Editing a minibinder against a Prevent-host-death family protein

The target is a Prevent-host-death family protein from Actinomycetes.

Target sequence: MSPRLSHARPKWPYAHPSSQVRHVLEVLTLPRQAGADPWEAGMSAVHYDSYTEARAHLKDLLDAAEQGRVATVRRDSATTAVVDVKRLRHFLASIVPSRAQVVPEAGGWSVFIAGLPVSADGASFDEAITEMIDALREYAEDWQERLLNAPNHRDNWGLVQLISLSDDEQLRDWLVGAAR

Starting binder sequence: MRDPYLLLNEDYNYYREYGIPDFDEERIQRFARRLFIIAARDFDSDDLREALRFLDREIDALEDDDDDDDDTQIMLEIARSMREAAEDRLRRR

Predicted structure:
Amino acid sequence: MSPRLSHARPKWPYAHPSSQVRHVLEVLTLPRQAGADPWEAGMSAVHYDSYTEARAHLKDLLDAAEQGRVATVRRDSATTAVVDVKRLRHFLASIVPSRAQVVPEAGGWSVFIAGLPVSADGASFDEAITEMIDALREYAEDWQERLLNAPNHRDNWGLVQLISLSDDEQLRDWLVGAAR
Amino acid sequence: MRDPYLLLNEDYNYYREYGIPDFDEERIQRFARRLFIIAARDFDSDDLREALRFLDREIDALEDDDDDDDDTQIMLEIARSMREAAEDRLRRR
Repeated sequence: MSPRLSHARPKWPYAHPSSQVRHVLEVLTLPRQAGADPWEAGMSAVHYDSYTEARAHLKDLLDAAEQGRVATVRRDSATTAVVDVKRLRHFLASIVPSRAQVVPEAGGWSVFIAGLPVSADGASFDEAITEMIDALREYAEDWQERLLNAPNHRDNWGLVQLISLSDDEQLRDWLVGAAR
Repeated sequence: MRDPYLLLNEDYNYYREYGIPDFDEERIQRFARRLFIIAARDFDSDDLREALRFLDREIDALEDDDDDDDDTQIMLEIARSMREAAEDRLRRR
């Protein structure tokens, strides 16, 4: 690659990406605590020690989750939780604030979230928000398919689940509620 | 403001290393436009004209490259989509 100046016109494959820790993600995600395992401390939680035990009590597990309890299942070295979707979404919406900035621009509106490749514009506020909802859904798909292990995206689990568990009206309310 | 193409190209390389999808042309175009909107959020008309000149040079260099592999075509689609986004914003001014 001889004619292109590296500092002015980057080209693919451009400088090794591992040197680029400048991308700061400001999207809030639910932190993963290293040390303590909170569900092991909860004596009243519904818990099954194996896949076989959970399968044998699947109805009880689902009923407990529907009633608002967190049911846990140990499977080999991993522990999994089953929770009610509506309660999970409500919790995620309360702790993952929309950091969207909605600004009027020349002849239209722009919407973006700092630290994410998610934005939209439109001639009207409603158009820009509708396009932003589409952009959020595409990001959540990309995240689940390819980005969940990327260092600059893996902490976005909470945002991605909130998007995935919300319908369009809920996402619209979440986006515009950032302005409160 | 940092060079908007350099910043957007660095974000694309980061996505590519960690699993940016091989999308069809339309998905790449939406990706590129979205990154440009973010990078150009505080551009005035002079900044947009400078971005257009920079993207024109980038597109010309990519079109002149005899190596037309998949990476070159992706870069070309990104640069063209960012150019279109810059034109749209300048046209609205």

Every structure and binding outcome here is a computational prediction, and none comes from an experiment.

Step 1. The binder's edits are N to F at position 9, E to L at position 17 and G to D at position 19. N9 and E17, in helix 1, make no lasting contact, while loop residue G19 grazes target R146 and L147. The modeled complex suggests that binding hardly changes, so the starting design stays. None of the new residues engages the target, and the binder shifts, trading some helix 1 packing for contacts elsewhere.

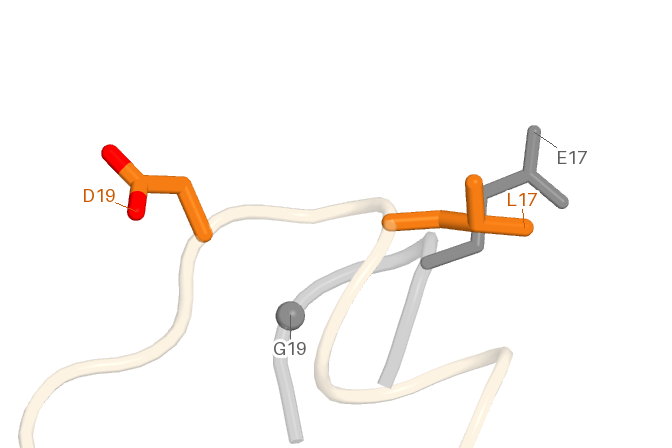
G to D at position 19 and E to L at position 17, with old side chains gray and new ones orange; target residues, blue in close-ups, are too distant to appear. The close-ups each come from a single predicted structure, whose polar contacts are dashed; the text follows the consensus of the predictions, so the two can differ.

Step 2. The edits are Y to D at position 15, R to Q at position 30 and L to I at position 62. Y15 in helix 1 rests against target P117, L147 and H153, R30 in helix 2 pairs with target E138, and L62 in helix 3 has no stable contact. Following these edits, the binder is predicted to bind far more weakly, and they are dropped. No reliable pose emerges. Putting a charge against largely nonpolar residues and removing a salt bridge are both plausible costs.

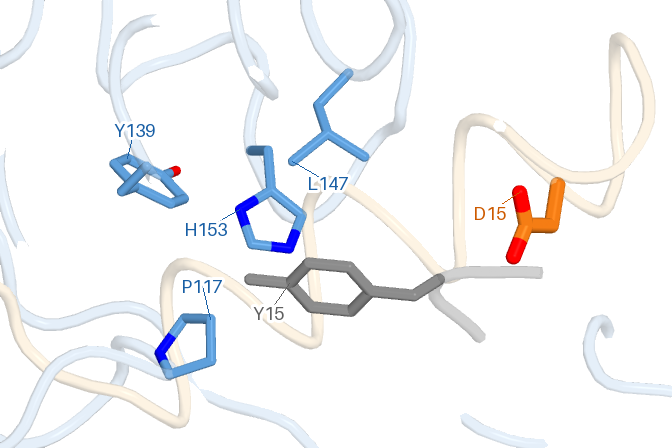
Y to D at position 15, overlaid on the earlier pose beside target P117, Y139, L147 and H153.

Step 3. Next come E to F at position 17, D to Q at loop position 65 and R to N at position 89. Of the old residues, only R89, in helix 4, holds the target, through a salt bridge to E105. Should these edits be adopted, the target is expected to be held far more weakly, so they are set aside. The binder's placement is uncertain, but short, neutral asparagine cannot form that bridge, which may contribute.

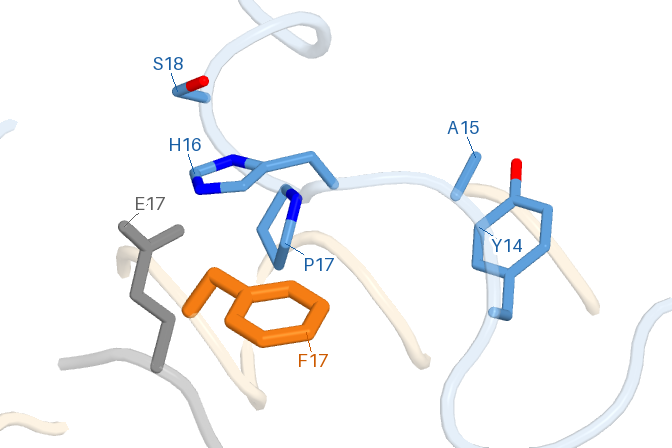
E to F at position 17, overlaid on the earlier pose near target residues Y14 through S18.

Step 4. This step changes Y to L at position 15, R to Y at position 34 and L to S at position 62. Y15 lies against the patch around target P117. R34, in helix 2, makes a backbone hydrogen bond to target S119, touches A135 and pairs with E138. All told, the variant is predicted to bind far more weakly and is discarded. Without a dependable pose, the lost aromatic ring, the lost charge and a disturbed helix 3 all remain possible causes.

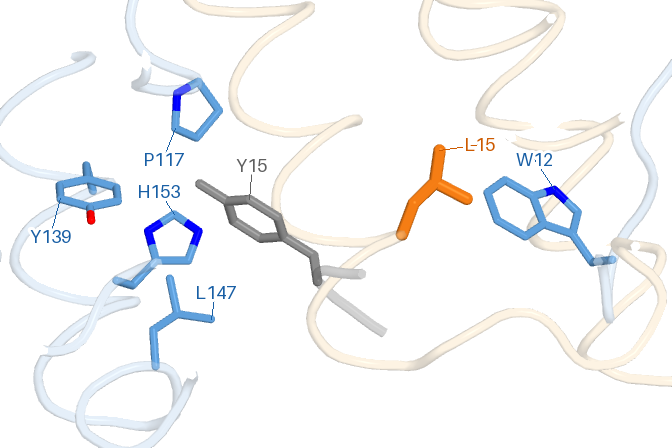
Y to L at position 15, overlaid on the earlier pose with target W12, P117, Y139, L147 and H153.

Step 5. The edits are D to G at position 42, in a loop, and S to G at position 81 and D to R at position 88, in helix 4. None of the old residues consistently touches the target. The variant's computed interaction gains strength, making it the best design so far. The binder shifts, with G42 brushing target E105 and binder R92 reaching target G122. Removing aspartates may ease repulsion from acidic target residues such as E105, though no edit is tested alone.

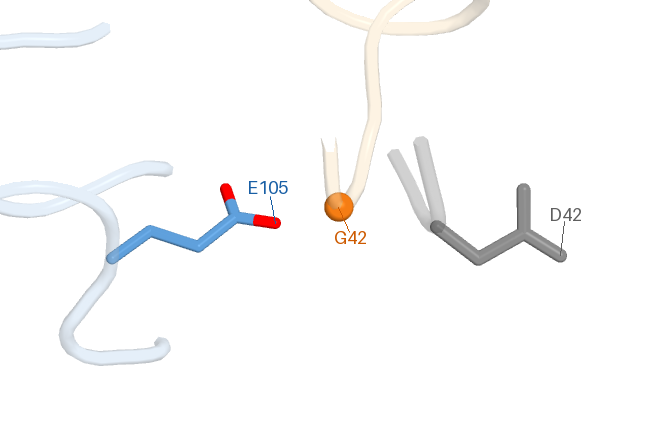
D to G at position 42, beside target E105.

Step 6. The binder receives I to F at position 20, R to K at position 27 and A to V at position 85. Loop residue I20 grazes target R146, R27 in helix 2 pairs with target D142 but sits near the positive R146, and A85 has no target partner. The modeled complex suggests tighter binding, and the edits carry forward. K27 bridges to target E138 and D142, while F20 still only grazes R146 and V85 stays unengaged. Better charge placement is a likely contributor.

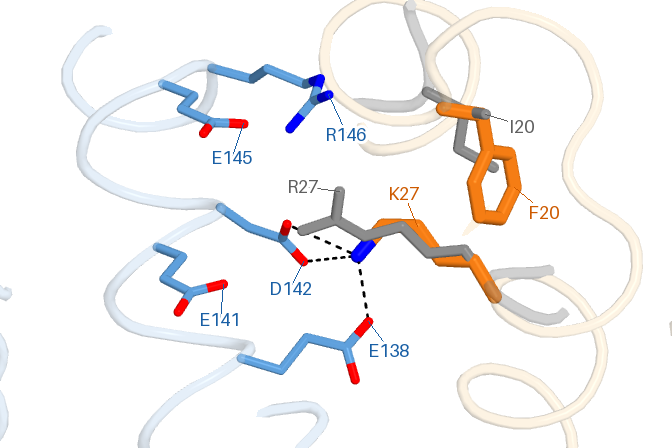
R to K at position 27 and I to F at position 20, with target E138, D142 and R146.

Step 7. The edits are R to K at position 30, R to V at position 34 and R to Y at position 92. R30 and R34 pair with target E138, while R92 in helix 4 pairs with target D121 and lies against G107, G122 and A123. Following these edits, predicted binding is far weaker, and none is kept. The model settles on no clear pose. Valine and tyrosine both remove positive charges facing target acids, which could explain the loss.

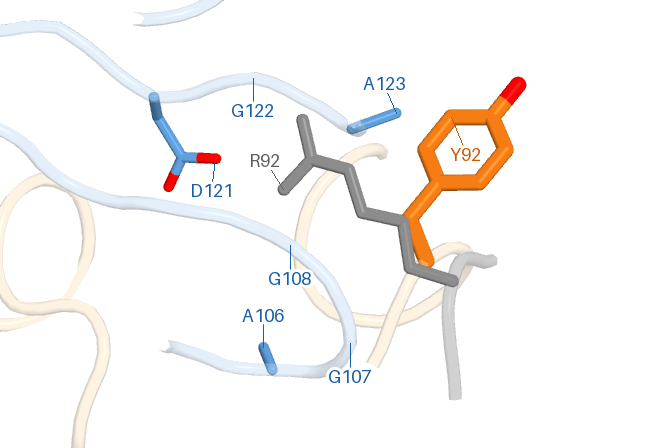
R to Y at position 92, overlaid on the earlier pose near target G107, D121, G122 and A123.

Step 8. Next are K to M at position 27, I to R at position 38 and G to I at position 42. K27 pairs with target E138 and D142, I38 in helix 2 rests on target F112 and S119, and G42 now makes a backbone hydrogen bond to target E105. With these edits, the target is expected to be held far more weakly, so they are dropped. In a shifted pose, M27 touches target D142 and R146, R38 keeps only F112, and I42 disengages. The missing salt bridges and hydrogen bond probably outweigh new charge pairs elsewhere.

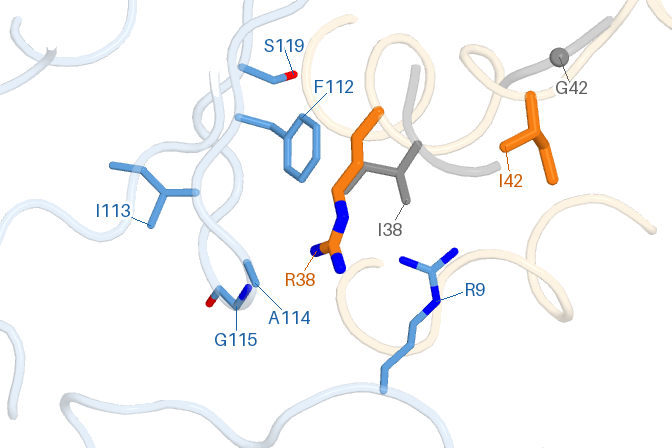
I to R at position 38 and G to I at position 42, with target R9, F112, G115 and S119.

Step 9. This step changes I to Q at position 38, D to E at position 47 and R to Q at position 93. I38 contacts target F112 and S119, D47 in helix 3 has no target partner, and the terminal R93 leans on target A106. All told, the variant is predicted to bind more strongly and becomes the best design so far. Q38 lies against target W12 and F112 and hydrogen bonds to the backbone of L116 and V118. Contacts at the other edited positions are unchanged. An amide that satisfies exposed backbone groups is the likeliest explanation, although that edit is not isolated.

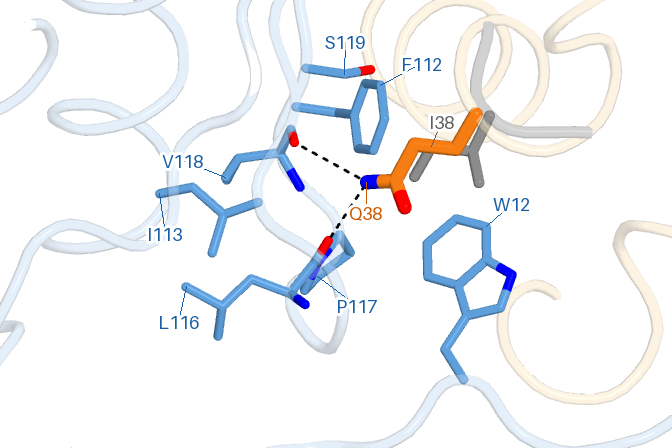
I to Q at position 38, among target W12, F112, L116, V118 and S119.

Step 10. The edits are G to W at position 19, R to Q at position 34 and L to I at position 62. G19 skims target R146, R34 engages target S119, A135 and E138, and L62 is unengaged. The modeled interaction loses much of its strength, and the edits are left behind. W19 spreads over target P117, Y139, D142 and L147, while binder Y15 loses P117 and L147. Q34 retains only the backbone bond to target S119. Tryptophan may crowd out its neighbor, and glutamine cannot replace the salt bridge.

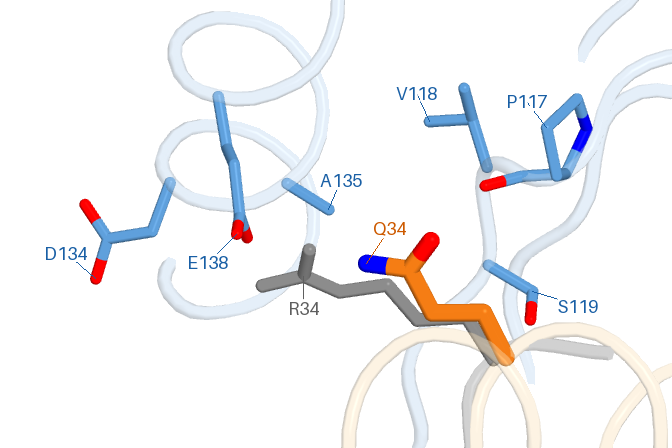
R to Q at position 34, near target S119, A135 and E138.

Step 11. The binder receives Y to I at position 12, Y to R at position 18 and R to K at position 30. In helix 1, Y12 has no lasting contact, while Y18 touches target L147 and A150 and makes a backbone hydrogen bond to R146. R30 pairs with target E138. The modeled complex suggests much looser binding, so the best design so far stands. R18 merely brushes target P151, and although K30 keeps its bridge, binder K27 loses its own. A positive charge near target R146 and the nonpolar L147 may push the binder out of position.

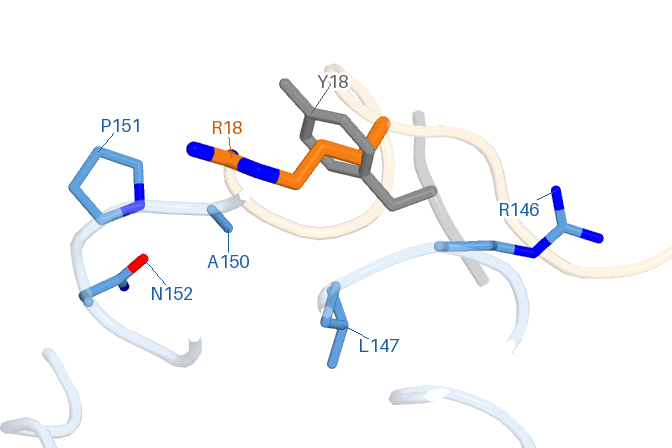
Y to R at position 18, with target R146, L147, A150, P151 and N152.

Step 12. Next come N to M at position 9, K to H at position 27 and Q to V at position 38. N9 is unengaged, K27 pairs with target E138 and D142, and Q38 bonds to the target backbone. Following these edits, the binder is predicted to bind far more weakly, and they are discarded. M9 finds no partner, H27 only skims target D142 and R146, and V38 retains just F112. Histidine is mostly neutral and valine's side chain cannot hydrogen bond, so lost polar contacts are the probable cause.

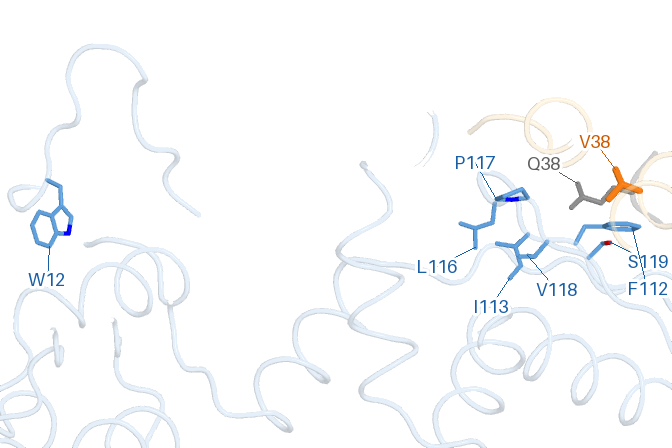
Q to V at position 38, among target W12, F112, L116 and V118.

Step 13. The edits are Y to M at position 18, L to M at position 35 and F to W at position 43. Y18 contacts target R146, L147 and A150, L35 in helix 2 rests on target W12 and P117, and loop residue F43 grazes target E105. Should these edits be adopted, the target is expected to be held more tightly, and they carry forward. M18 keeps target L147, M35 keeps P117, and W43 still grazes E105. As the pose shifts, binder Y14 hydrogen bonds to the backbone of target G115, and binder F20 settles against target D142 and R146. Flexible methionines may allow this reseating, which also sacrifices some helix 1 packing.

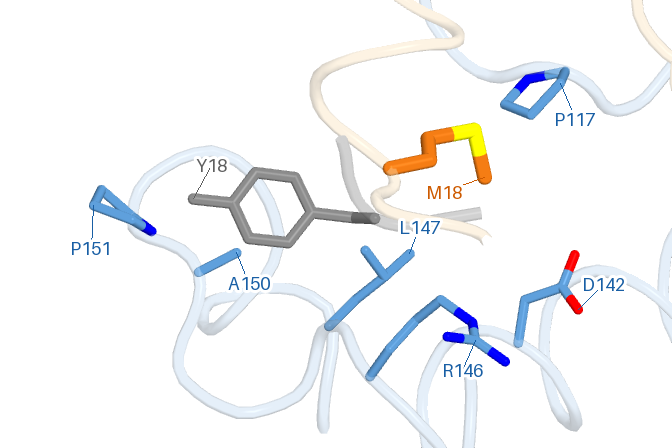
Y to M at position 18, near target P117, R146, L147 and A150.

Step 14. This step changes Y to F at position 14, F to S at position 20 and R to A at position 89. Binder Y14 engages target G115 and H153, F20 lies on target D142 and R146, and R89 pairs with target E105 and D121 while hydrogen bonding to S110. All told, predicted binding is far weaker, and the variant is set aside. The binder takes a different pose, with F14 and A89 disengaged and S20 hydrogen bonding to target R146. Losing the tyrosine hydroxyl and the arginine plausibly releases separate anchors at once.

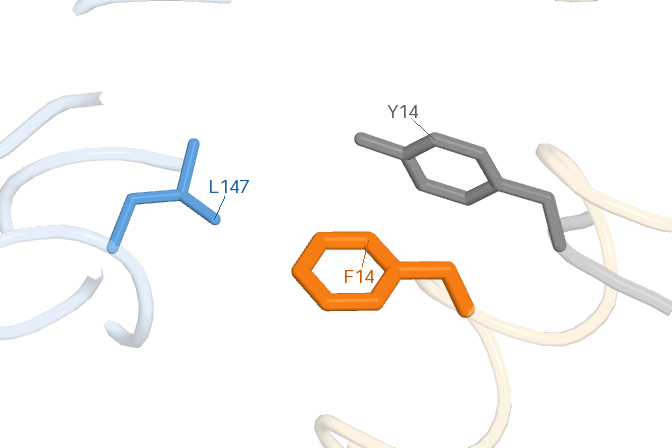
Y to F at binder position 14, with target L147.

Step 15. The edits are E to D at position 26, in helix 2, and Q to R at position 73 and E to D at position 84, in helix 4. None of the old residues has a stable target contact. The computed interaction keeps roughly the strength of the best design so far, which stays in place. The new residues also remain clear of the target, probably explaining the lack of effect.

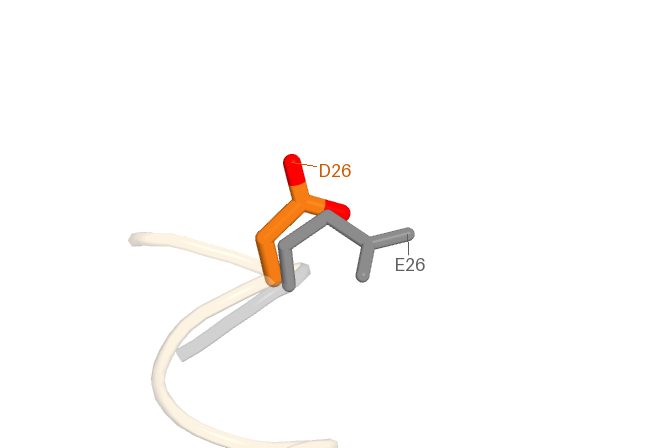
E to D at position 26, with no target residue near enough to draw.

Step 16. The binder receives M to D at position 18, F to K at position 20 and R to K at position 89. M18 touches target L147, F20 lies on target D142 and R146, and R89 engages target E105, A106, S110 and D121. The modeled complex suggests much looser binding, and the edits are dropped. K89 preserves the salt bridges and hydrogen bond, but D18 and K20 lose contact, and binder Y14 lets go too. Charges probably substitute poorly for nonpolar packing at positions 18 and 20.

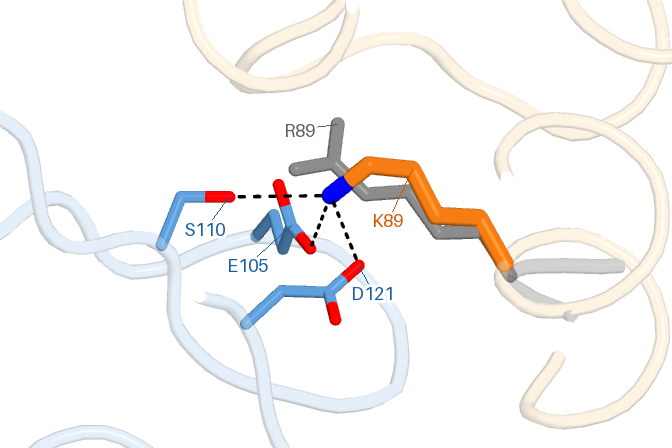
R to K at position 89, with target E105, S110 and D121.

The best design overall comes from step 13 and carries the edits of steps 5, 6, 9 and 13. It is predicted to bind far better than the start, with a confidently modeled interface.

Final binder sequence: MRDPYLLLNEDYNYYREMGFPDFDEEKIQRFARRMFIQAARGWDSDELREALRFLDREIDALEDDDDDDDDTQIMLEIARGMREVAERRLRRQ

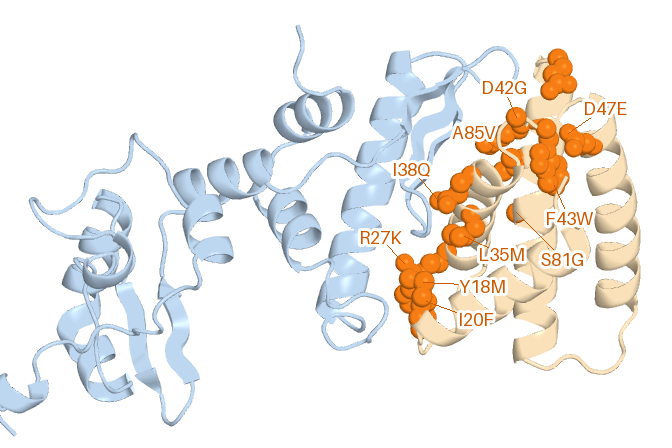
The final complex, with the target pale blue, the binder pale orange and side chains that differ from the start as orange spheres.

The predictions favor a binder that meets this target's acidic patches with positive side chains. Binder K27, R30 and R34 face target E138, with K27 also reaching D142, while binder R89 pairs with target E105 and D121. Every variant that neutralizes position 27, 34 or 89 is predicted to fare far worse, though always alongside other edits.

They also favor hydrogen bond donors for the target's exposed backbone. In the final model, glutamine at binder position 38 bonds to target I113, G115 and L116, and tyrosine at position 14 bonds to G115. Glycine at position 42 makes a backbone bond to target E105. Nonpolar binder residues supply the packing: M18 on target L147, F20 along target D142 and R146, F31 and M35 on target P117, and I37 along target S119 to D121.

With the same caution about grouped edits, the predictions favor keeping tyrosine at binder positions 14 and 15. They weigh against charges at 18 and 20, bulky replacements for the glycines at 19 and 42, and arginine or valine at 38.